Fitting a Nanobody to a Glutaredoxin Domain-Containing Protein

The site considered here, on a glutaredoxin domain-containing protein from the Terrabacteria group, poses a problem of mixed chemistry. Nonpolar side chains on a helix lie beside an exposed strand, with acidic and basic groups close by. A binder must cover the oily surface while compensating the polar groups it strips of water.

Target sequence: MSMFSTLSPYGRLSAPPVVPVVVYGRRWCGLTQMVRRYLDRNGIPYEYVDLDAHPEARSRLAWMTGGRVYNPVVYVGGEVLVQPTIGELQWALSRSGQR

Starting nanobody (VHH) sequence: QVQLVESGGGLVQPGGSLRLSCAASGFGDPTLIHLGLGWFRQAPGQGLEAVAAIRASDGATYYADSVKGRFTISRDNSKNTLYLQMNSLRAEDTAVYYCAARFRYRDNPRRFRVYWGQGTLVTVSS

Computed backbone of the complex, before any changes:
């Protein structure tokens, strides 16, 4: 996709991050892909940010986690989870569905 | 409960200036430790970009390379307000700008919480 896209049929500018789940991680990280597989299997929509392909996201990630860039980090509706277990991920998802 | 409300966005010509404000409240939750405030932006068709931030502990600032020398982040603790002074604006600065507040859980150093404002639109256009 080009640096700038044409206006989609759903609108020009989005509200604050509307995707409730964002996964930050390197493509070749097993833990990152385990999280993605879990989300895919359970039909949970998410944005994947490949940290090798998108170095600009590193500053955003570092800000959220106190200065260090971890792999993976999962953002769920305001909760920022560093290298979560599946149980931690499930807990955060249940809270975001309630809010 | 943390609330953040941005204001000050609008239409401005290239080379112009704007000052964004973010009124913050609700920082008293004892389970959370405030770590900092920041400004983010999202241009059409782009992901969210960190623009500038202030660390709560010592007031240290951060700026994205794209805005260094043009933008200044500041806060007024007496008014509990965060500011972004934007000078020498360019068309590529067009975006929705968001204020954000970052917290850590007191009892779990691996867990963080981020709150977002609703955003204010800045359009830089001739």
């Amino acid at each position: 996709m080009s640096m700038f896209s044409t206006l989609s049929p759903y609108g020009r500018l989005s509200a604050p991050p509307v995707v409730p789940v964002v996964v930050y991680g390197r493509r070749w990280c097993g833990l990152t892909q385990m999280v993605r597989r879990y989300l895919d299997r359970n039909g949970i929509p998410y944005e994947y940010v490949d940290l090798d392909a998108h170095p600009e996201a590193r500053s955003r990630l570092a800000w959220m986690t106190g200065g260090r860039v971890y792999n993976p980090v999962v953002y769920v509706g305001g909760e920022v989870l560093v290298q979560p277990t599946i149980g931690e991920l499930q807990w955060a998802l249940s809270r975001s569905g309630q809010r | 409960q943390v609330q953040l409300v941005e204001s000050g966005g609008g239409l401005v010509q290239p080379g112009g200036s704007l000052r964004l404000s973010c009124a913050a409240s609700g920082f008293g939750d004892p389970t959370l430790i405030h770590l900092g405030l920041g400004w983010f932006r999202q241009a059409p068709g782009q992901g969210l970009e960190a623009v500038a931030a202030i660390r709560a502990s010592d007031g240290a600032t951060y700026y994205a390379d794209s805005v260094k020398g043009r933008f200044t982040i500041s806060r007024d603790n007496s008014k509990n307000t965060l500011y972004l002074q934007m000078n020498s604006l360019r068309a590529e600065d067009t975006a929705v700008y968001y204020c954000a507040a970052r917290f850590r859980y007191r009892d779990n150093p691996r867990r963080f919480r981020v709150y977002w404002g609703q955003g204010t639109l800045v359009t830089v256009s001739s």

All structures and outcomes are computed rather than measured, with each effect derived by comparing predicted interfaces. Each step applies one or two swaps to the incumbent, the best design so far. Numbering is sequential along each chain and follows no antibody scheme.

1. Combining F112L and V114W in CDR3 yields a binder predicted to grip far less firmly than the starting design. In that design, Phe112 and Val114 pair their backbones with the target strand, while their side chains cover target Trp63, Met64, Thr65, Val80 and Val82. The variant cannot be placed reliably. Leucine may underfill its space or tryptophan may crowd the pairing, and both are discarded.

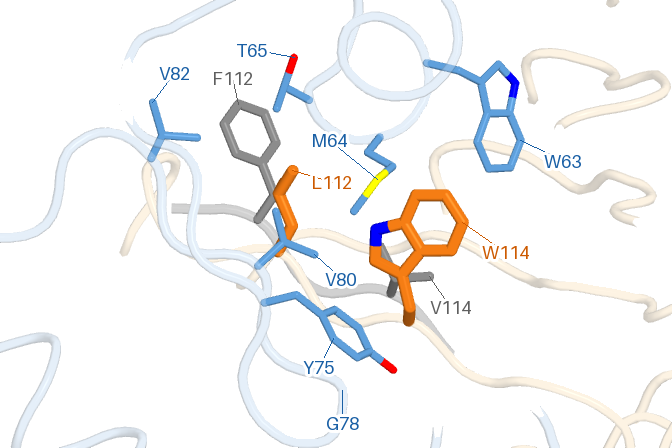
F112L and V114W near target Trp63, Met64, Val80 and Val82, with old side chains gray, new ones orange and target residues blue. Throughout, dashed lines are the polar contacts of just the one model drawn; the description keeps to bonds found in a majority of the models.

2. The A100F and R113H variant loses predicted affinity. In the incumbent's CDR3, Ala100 rests on target Trp63, while Arg113 forms a salt bridge with target Glu79 and a hydrogen bond to the backbone of target Gly77. Histidine, shorter and mostly neutral, probably cannot do both, but no dependable pose emerges and phenylalanine's bulk could also be responsible.

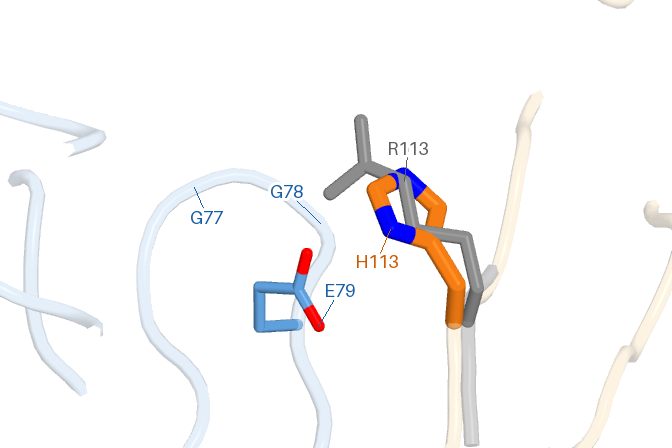
R113H beside target Gly77, Gly78 and Glu79.

3. Incorporating G38W in CDR1 and F112Y in CDR3 is expected to reduce affinity. Where glycine only grazes target Trp63, Trp38 lies against it and target Phe4, and Tyr112 adds a hydrogen bond to the backbone of target Thr65. However, the binder moves, and its framework residues Phe40 and Leu48 leave target Arg60. That loss may outweigh the additions.

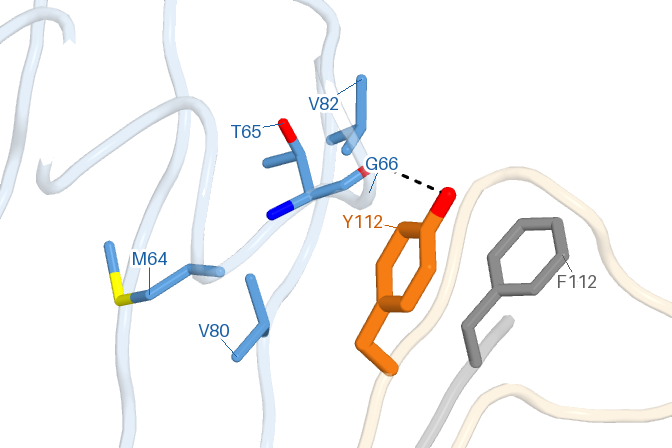
F112Y among target Thr65, Gly66, Val80 and Val82.

4. For F112Y with V114I, the computed verdict is improved binding. Tyr112 retains phenylalanine's packing and bonds to the backbone of target Thr65. Ile114, one carbon larger than valine, keeps target Trp63 and Met64 and also reaches Tyr75 and Val80, plausibly filling spare nonpolar space. Binder Arg110 gains a salt bridge to target Glu88. Both swaps pass into the new incumbent.

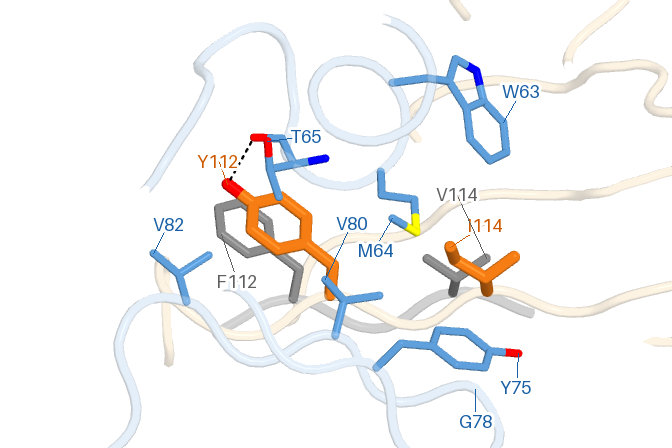
F112Y and V114I with target Trp63, Met64, Thr65, Tyr75 and Val80.

5. Predicted binding strength for the A101Y and R113G variant is far lower than for the incumbent. Binder Ala101 hardly meets target Trp63, whereas Arg113 engages target Gly77, Gly78 and Glu79. Glycine removes the salt bridge and may loosen CDR3 between its two strand-pairing neighbours. Without a trustworthy pose, harm from the tyrosine cannot be excluded.

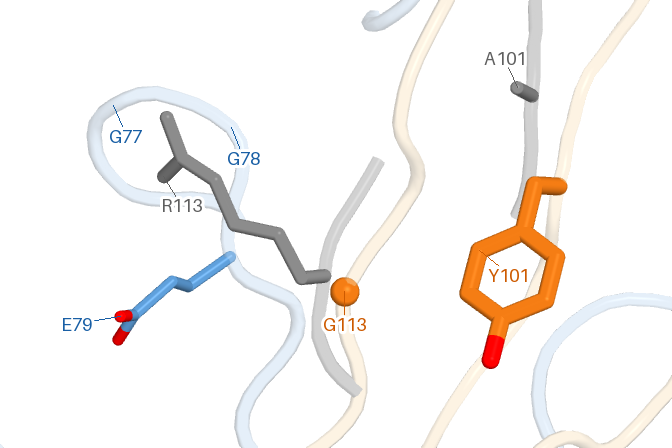
R113G and A101Y, with target Gly77, Gly78 and Glu79.

6. Pairing T31S with Y112F yields a binder modelled to grip about as firmly as the incumbent, which stays. Position 31, in CDR1, has no stable target contact either way. Phe112 preserves the packing but lacks the bond to target Thr65, and binder Arg110 loses polar contacts as the pose moves. The hydroxyl thus seems dispensable, which hints that Ile114 matters more in step 4.

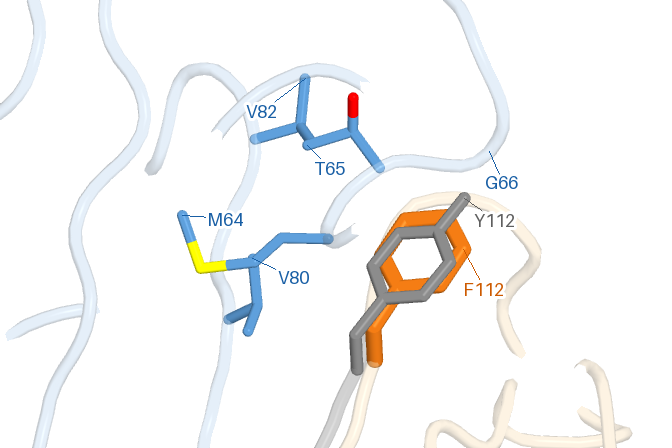
Y112F beside target Thr65, Val80 and Val82.

7. The R102N variant gains predicted affinity and becomes the incumbent. In a shifted pose, this CDR3 residue still lies on target Trp63 and bonds to its backbone, but gives up target Met64. The contacts alone do not explain the gain. One possibility is that a neutral side chain costs less to desolvate beside this nonpolar patch.

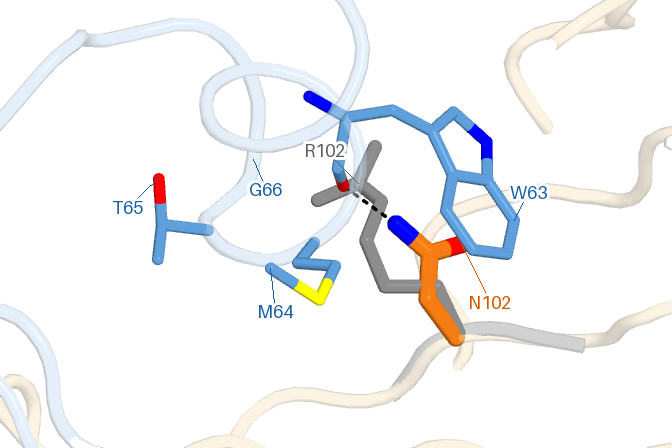
R102N near target Trp63 and Met64.

8. Incorporating R111I in CDR3 is expected to leave affinity essentially unchanged. Isoleucine forfeits arginine's salt bridge to target Glu79, keeps target Leu81 and adds packing against target Trp91, while binder Asn108 finds a hydrogen bond to target Glu88. The new contacts may offset the lost charge pair. The incumbent retains Arg111.

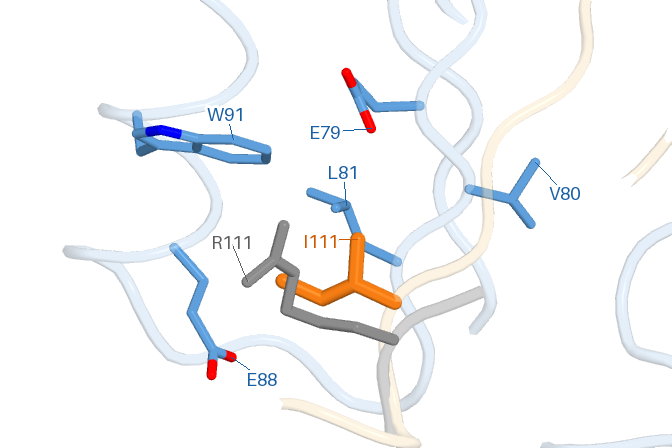
R111I with target Glu79, Leu81, Glu88 and Trp91.

9. For N102K with Y105R, both in CDR3, the computed verdict is greatly worsened binding. Lys102 restores the charge and contacts of the earlier arginine. Arg105 replaces tyrosine's hydrogen bond and packing at target Glu79 with a salt bridge, but approaches the positive target Arg95. The pose changes, and binder Arg110 loses its salt bridge and two hydrogen bonds. Either added charge could be at fault.

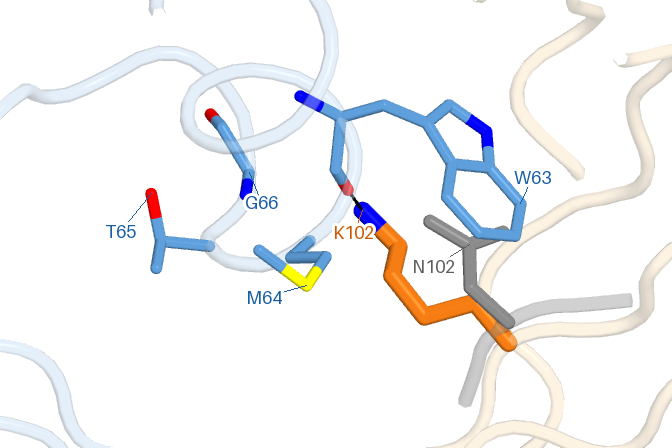
N102K beside target Trp63, Met64 and Thr65.

10. Modelled binding strength for the Y105R and R110Y variant seems lower than for the incumbent. Arg105 again meets both Glu79 and Arg95 of the target, so repulsion may undercut attraction. In the altered pose, Tyr110 keeps backbone pairing and packing with target Val82, but lacks arginine's side-chain bonds to the backbone of target Val82 and Gln83 and its bridge to Glu88. The two costs cannot be separated here.

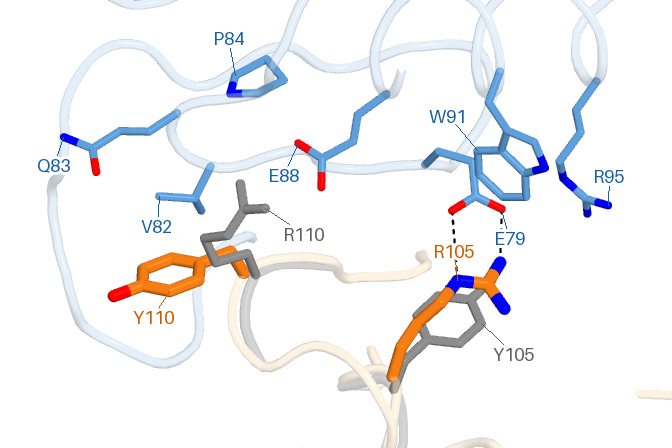
R110Y and Y105R with target Glu79, Val82, Gln83, Glu88 and Arg95.

11. The A101W swap yields a binder predicted to grip about as firmly as the incumbent. Despite its size, tryptophan only brushes target Trp63, as alanine does. This CDR3 position apparently accepts bulk without turning it into interface, which casts more suspicion on R113G in step 5. Ala101 stays.

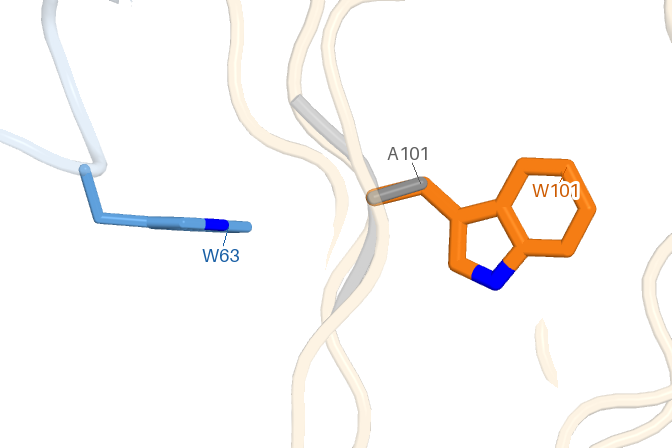
A101W and target Trp63.

12. The R110Q variant loses predicted affinity. Gln110 stays paired with and packed against target Val82, but the pose moves, and the side-chain links to target Val82, Gln83 and Glu88 vanish. A shorter, neutral amide seems a poor substitute for a guanidinium group that serves several acceptors. Those links also lapse in step 6 without evident cost, so they may be only part of the explanation.

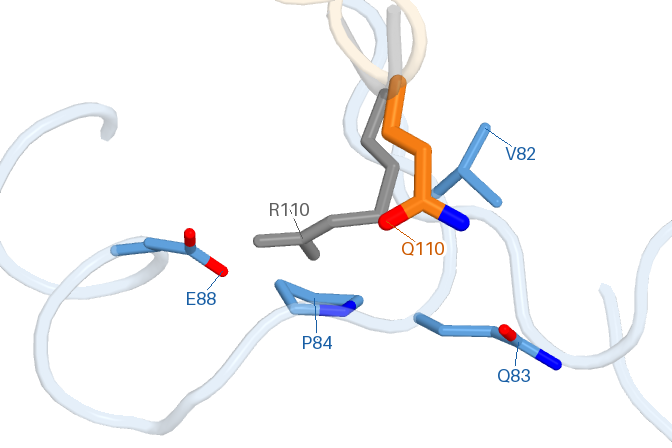
R110Q near target Val82, Gln83 and Glu88.

13. Incorporating L35I in CDR1 and N102L in CDR3 is expected to boost affinity greatly, and both swaps are carried forward. Position 35 merely moves its glancing contact from target Gly66 to Met64. Leu102 abandons asparagine's contacts with target Trp63 and settles on Met64, a natural nonpolar partner. As the binder repositions, its CDR2 residue Arg55 lies on target Trp63 and bonds to that backbone, and its Leu48 reaches target Pro17, although its Phe40 and Tyr112 leave target Trp63 and Thr65, respectively. The gain may reflect this whole rearrangement and cannot be assigned to one swap.

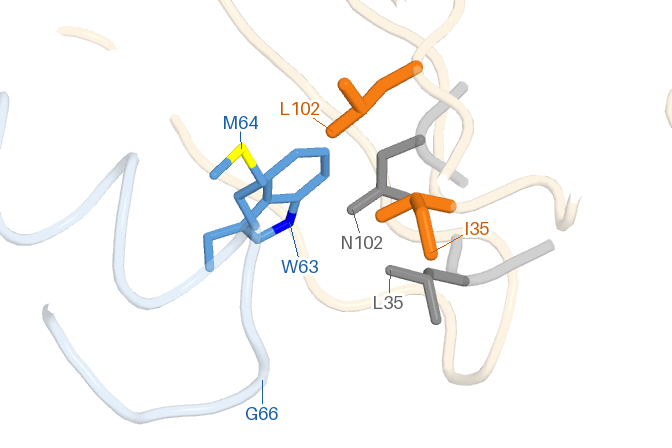
N102L and L35I with target Trp63, Met64 and Gly66.

14. For Y105T with R113T, the computed verdict is worsened binding. Both original residues hold target Glu79. Thr105 makes no lasting contact, while Thr113 offers that acid a hydrogen bond and packing in place of a salt bridge, and releases target Gly77 and Gly78. Binder Trp116 also parts from target Tyr75. Threonine probably lacks the reach of the side chains it replaces.

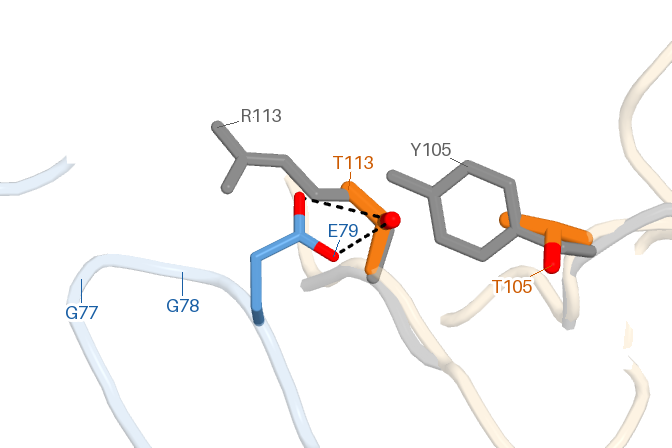
R113T and Y105T beside target Gly77, Gly78 and Glu79.

15. Predicted binding strength for the A53D and Y62R variant, altered in CDR2, is far below the incumbent's. Asp53 puts a carboxylate where alanine's methyl meets target Trp63. Tyr62 lies against target Arg60, whereas Arg62 only skims target Trp63, and the displaced binder loses Arg55's hold on that tryptophan. Burying an acid and introducing a positive charge near target Arg60 are both plausible penalties.

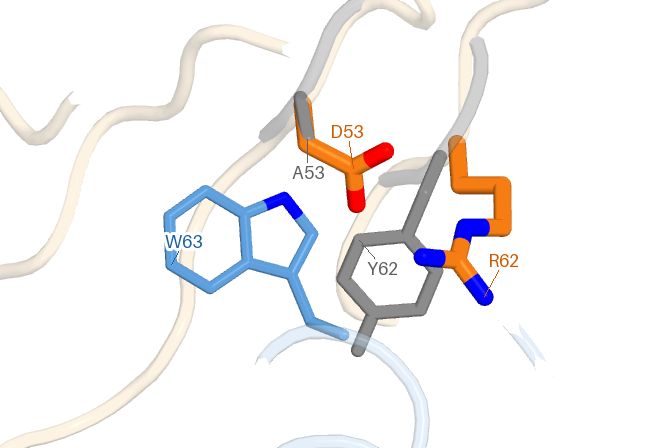
Y62R and A53D near target Trp63, with the old binder laid onto the new pose.

16. Combining Y105N and Y112N yields a binder predicted to grip far less firmly than the incumbent. Asn105 loses target Glu79. Asn112 keeps target Val80 and bonds to the backbone of target Met64, but lacks the ring's packing on Met64 and Val82. In the shifted pose, binder Arg55 and Ala60 release target Trp63. Small amides appear unable to replace the combined surface of two aromatic rings.

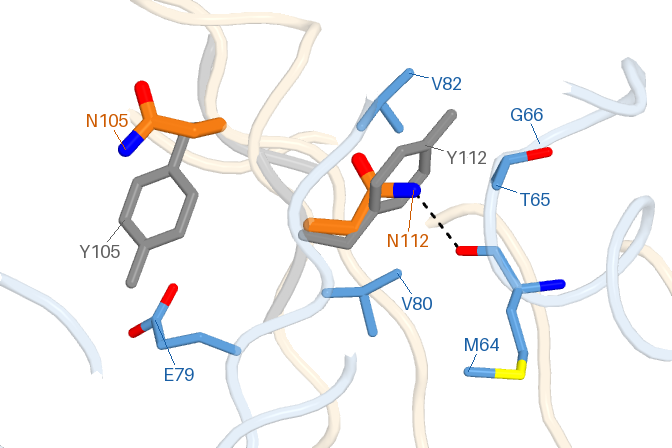
Y112N and Y105N with target Met64, Glu79, Val80 and Val82.

The best design overall is the incumbent from step 13. It carries L35I, R102L, F112Y and V114I relative to the start and is predicted to bind far more strongly, through a confidently modelled interface.

Final sequence: QVQLVESGGGLVQPGGSLRLSCAASGFGDPTLIHIGLGWFRQAPGQGLEAVAAIRASDGATYYADSVKGRFTISRDNSKNTLYLQMNSLRAEDTAVYYCAALFRYRDNPRRYRIYWGQGTLVTVSS

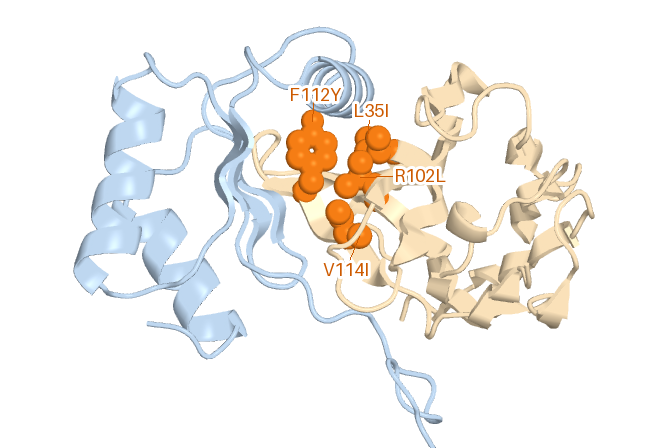
The final complex, with the target pale blue, the binder pale orange and side chains that differ from the start as orange spheres.

The predictions favor a binder whose CDR3 runs along the target strand, with backbone bonds from positions 110, 112 and 114 to target Val82, Val80 and Gly78. They favor an aromatic ring at 112, with or without a hydroxyl, and a moderate aliphatic side chain such as isoleucine at 114. Binder Arg110 suits target Glu88, while binder Arg113 and Tyr105 suit target Glu79, although the evidence for these last two comes from paired swaps. Binder positions 101 and 111 are more permissive.

Against the target helix, the predictions favor an uncharged residue at binder position 102, best of all leucine accompanied by Ile35, with binder Ala53 and Arg55 on target Trp63 and binder Tyr62 on target Arg60. They argue against positive charge at binder positions 102 and 105, new charges at 53 and 62 together, and shrinking 112 while greatly enlarging 114. They also discourage trading the arginines at 110 and 113, or the rings at 105 and 112, for shorter polar side chains.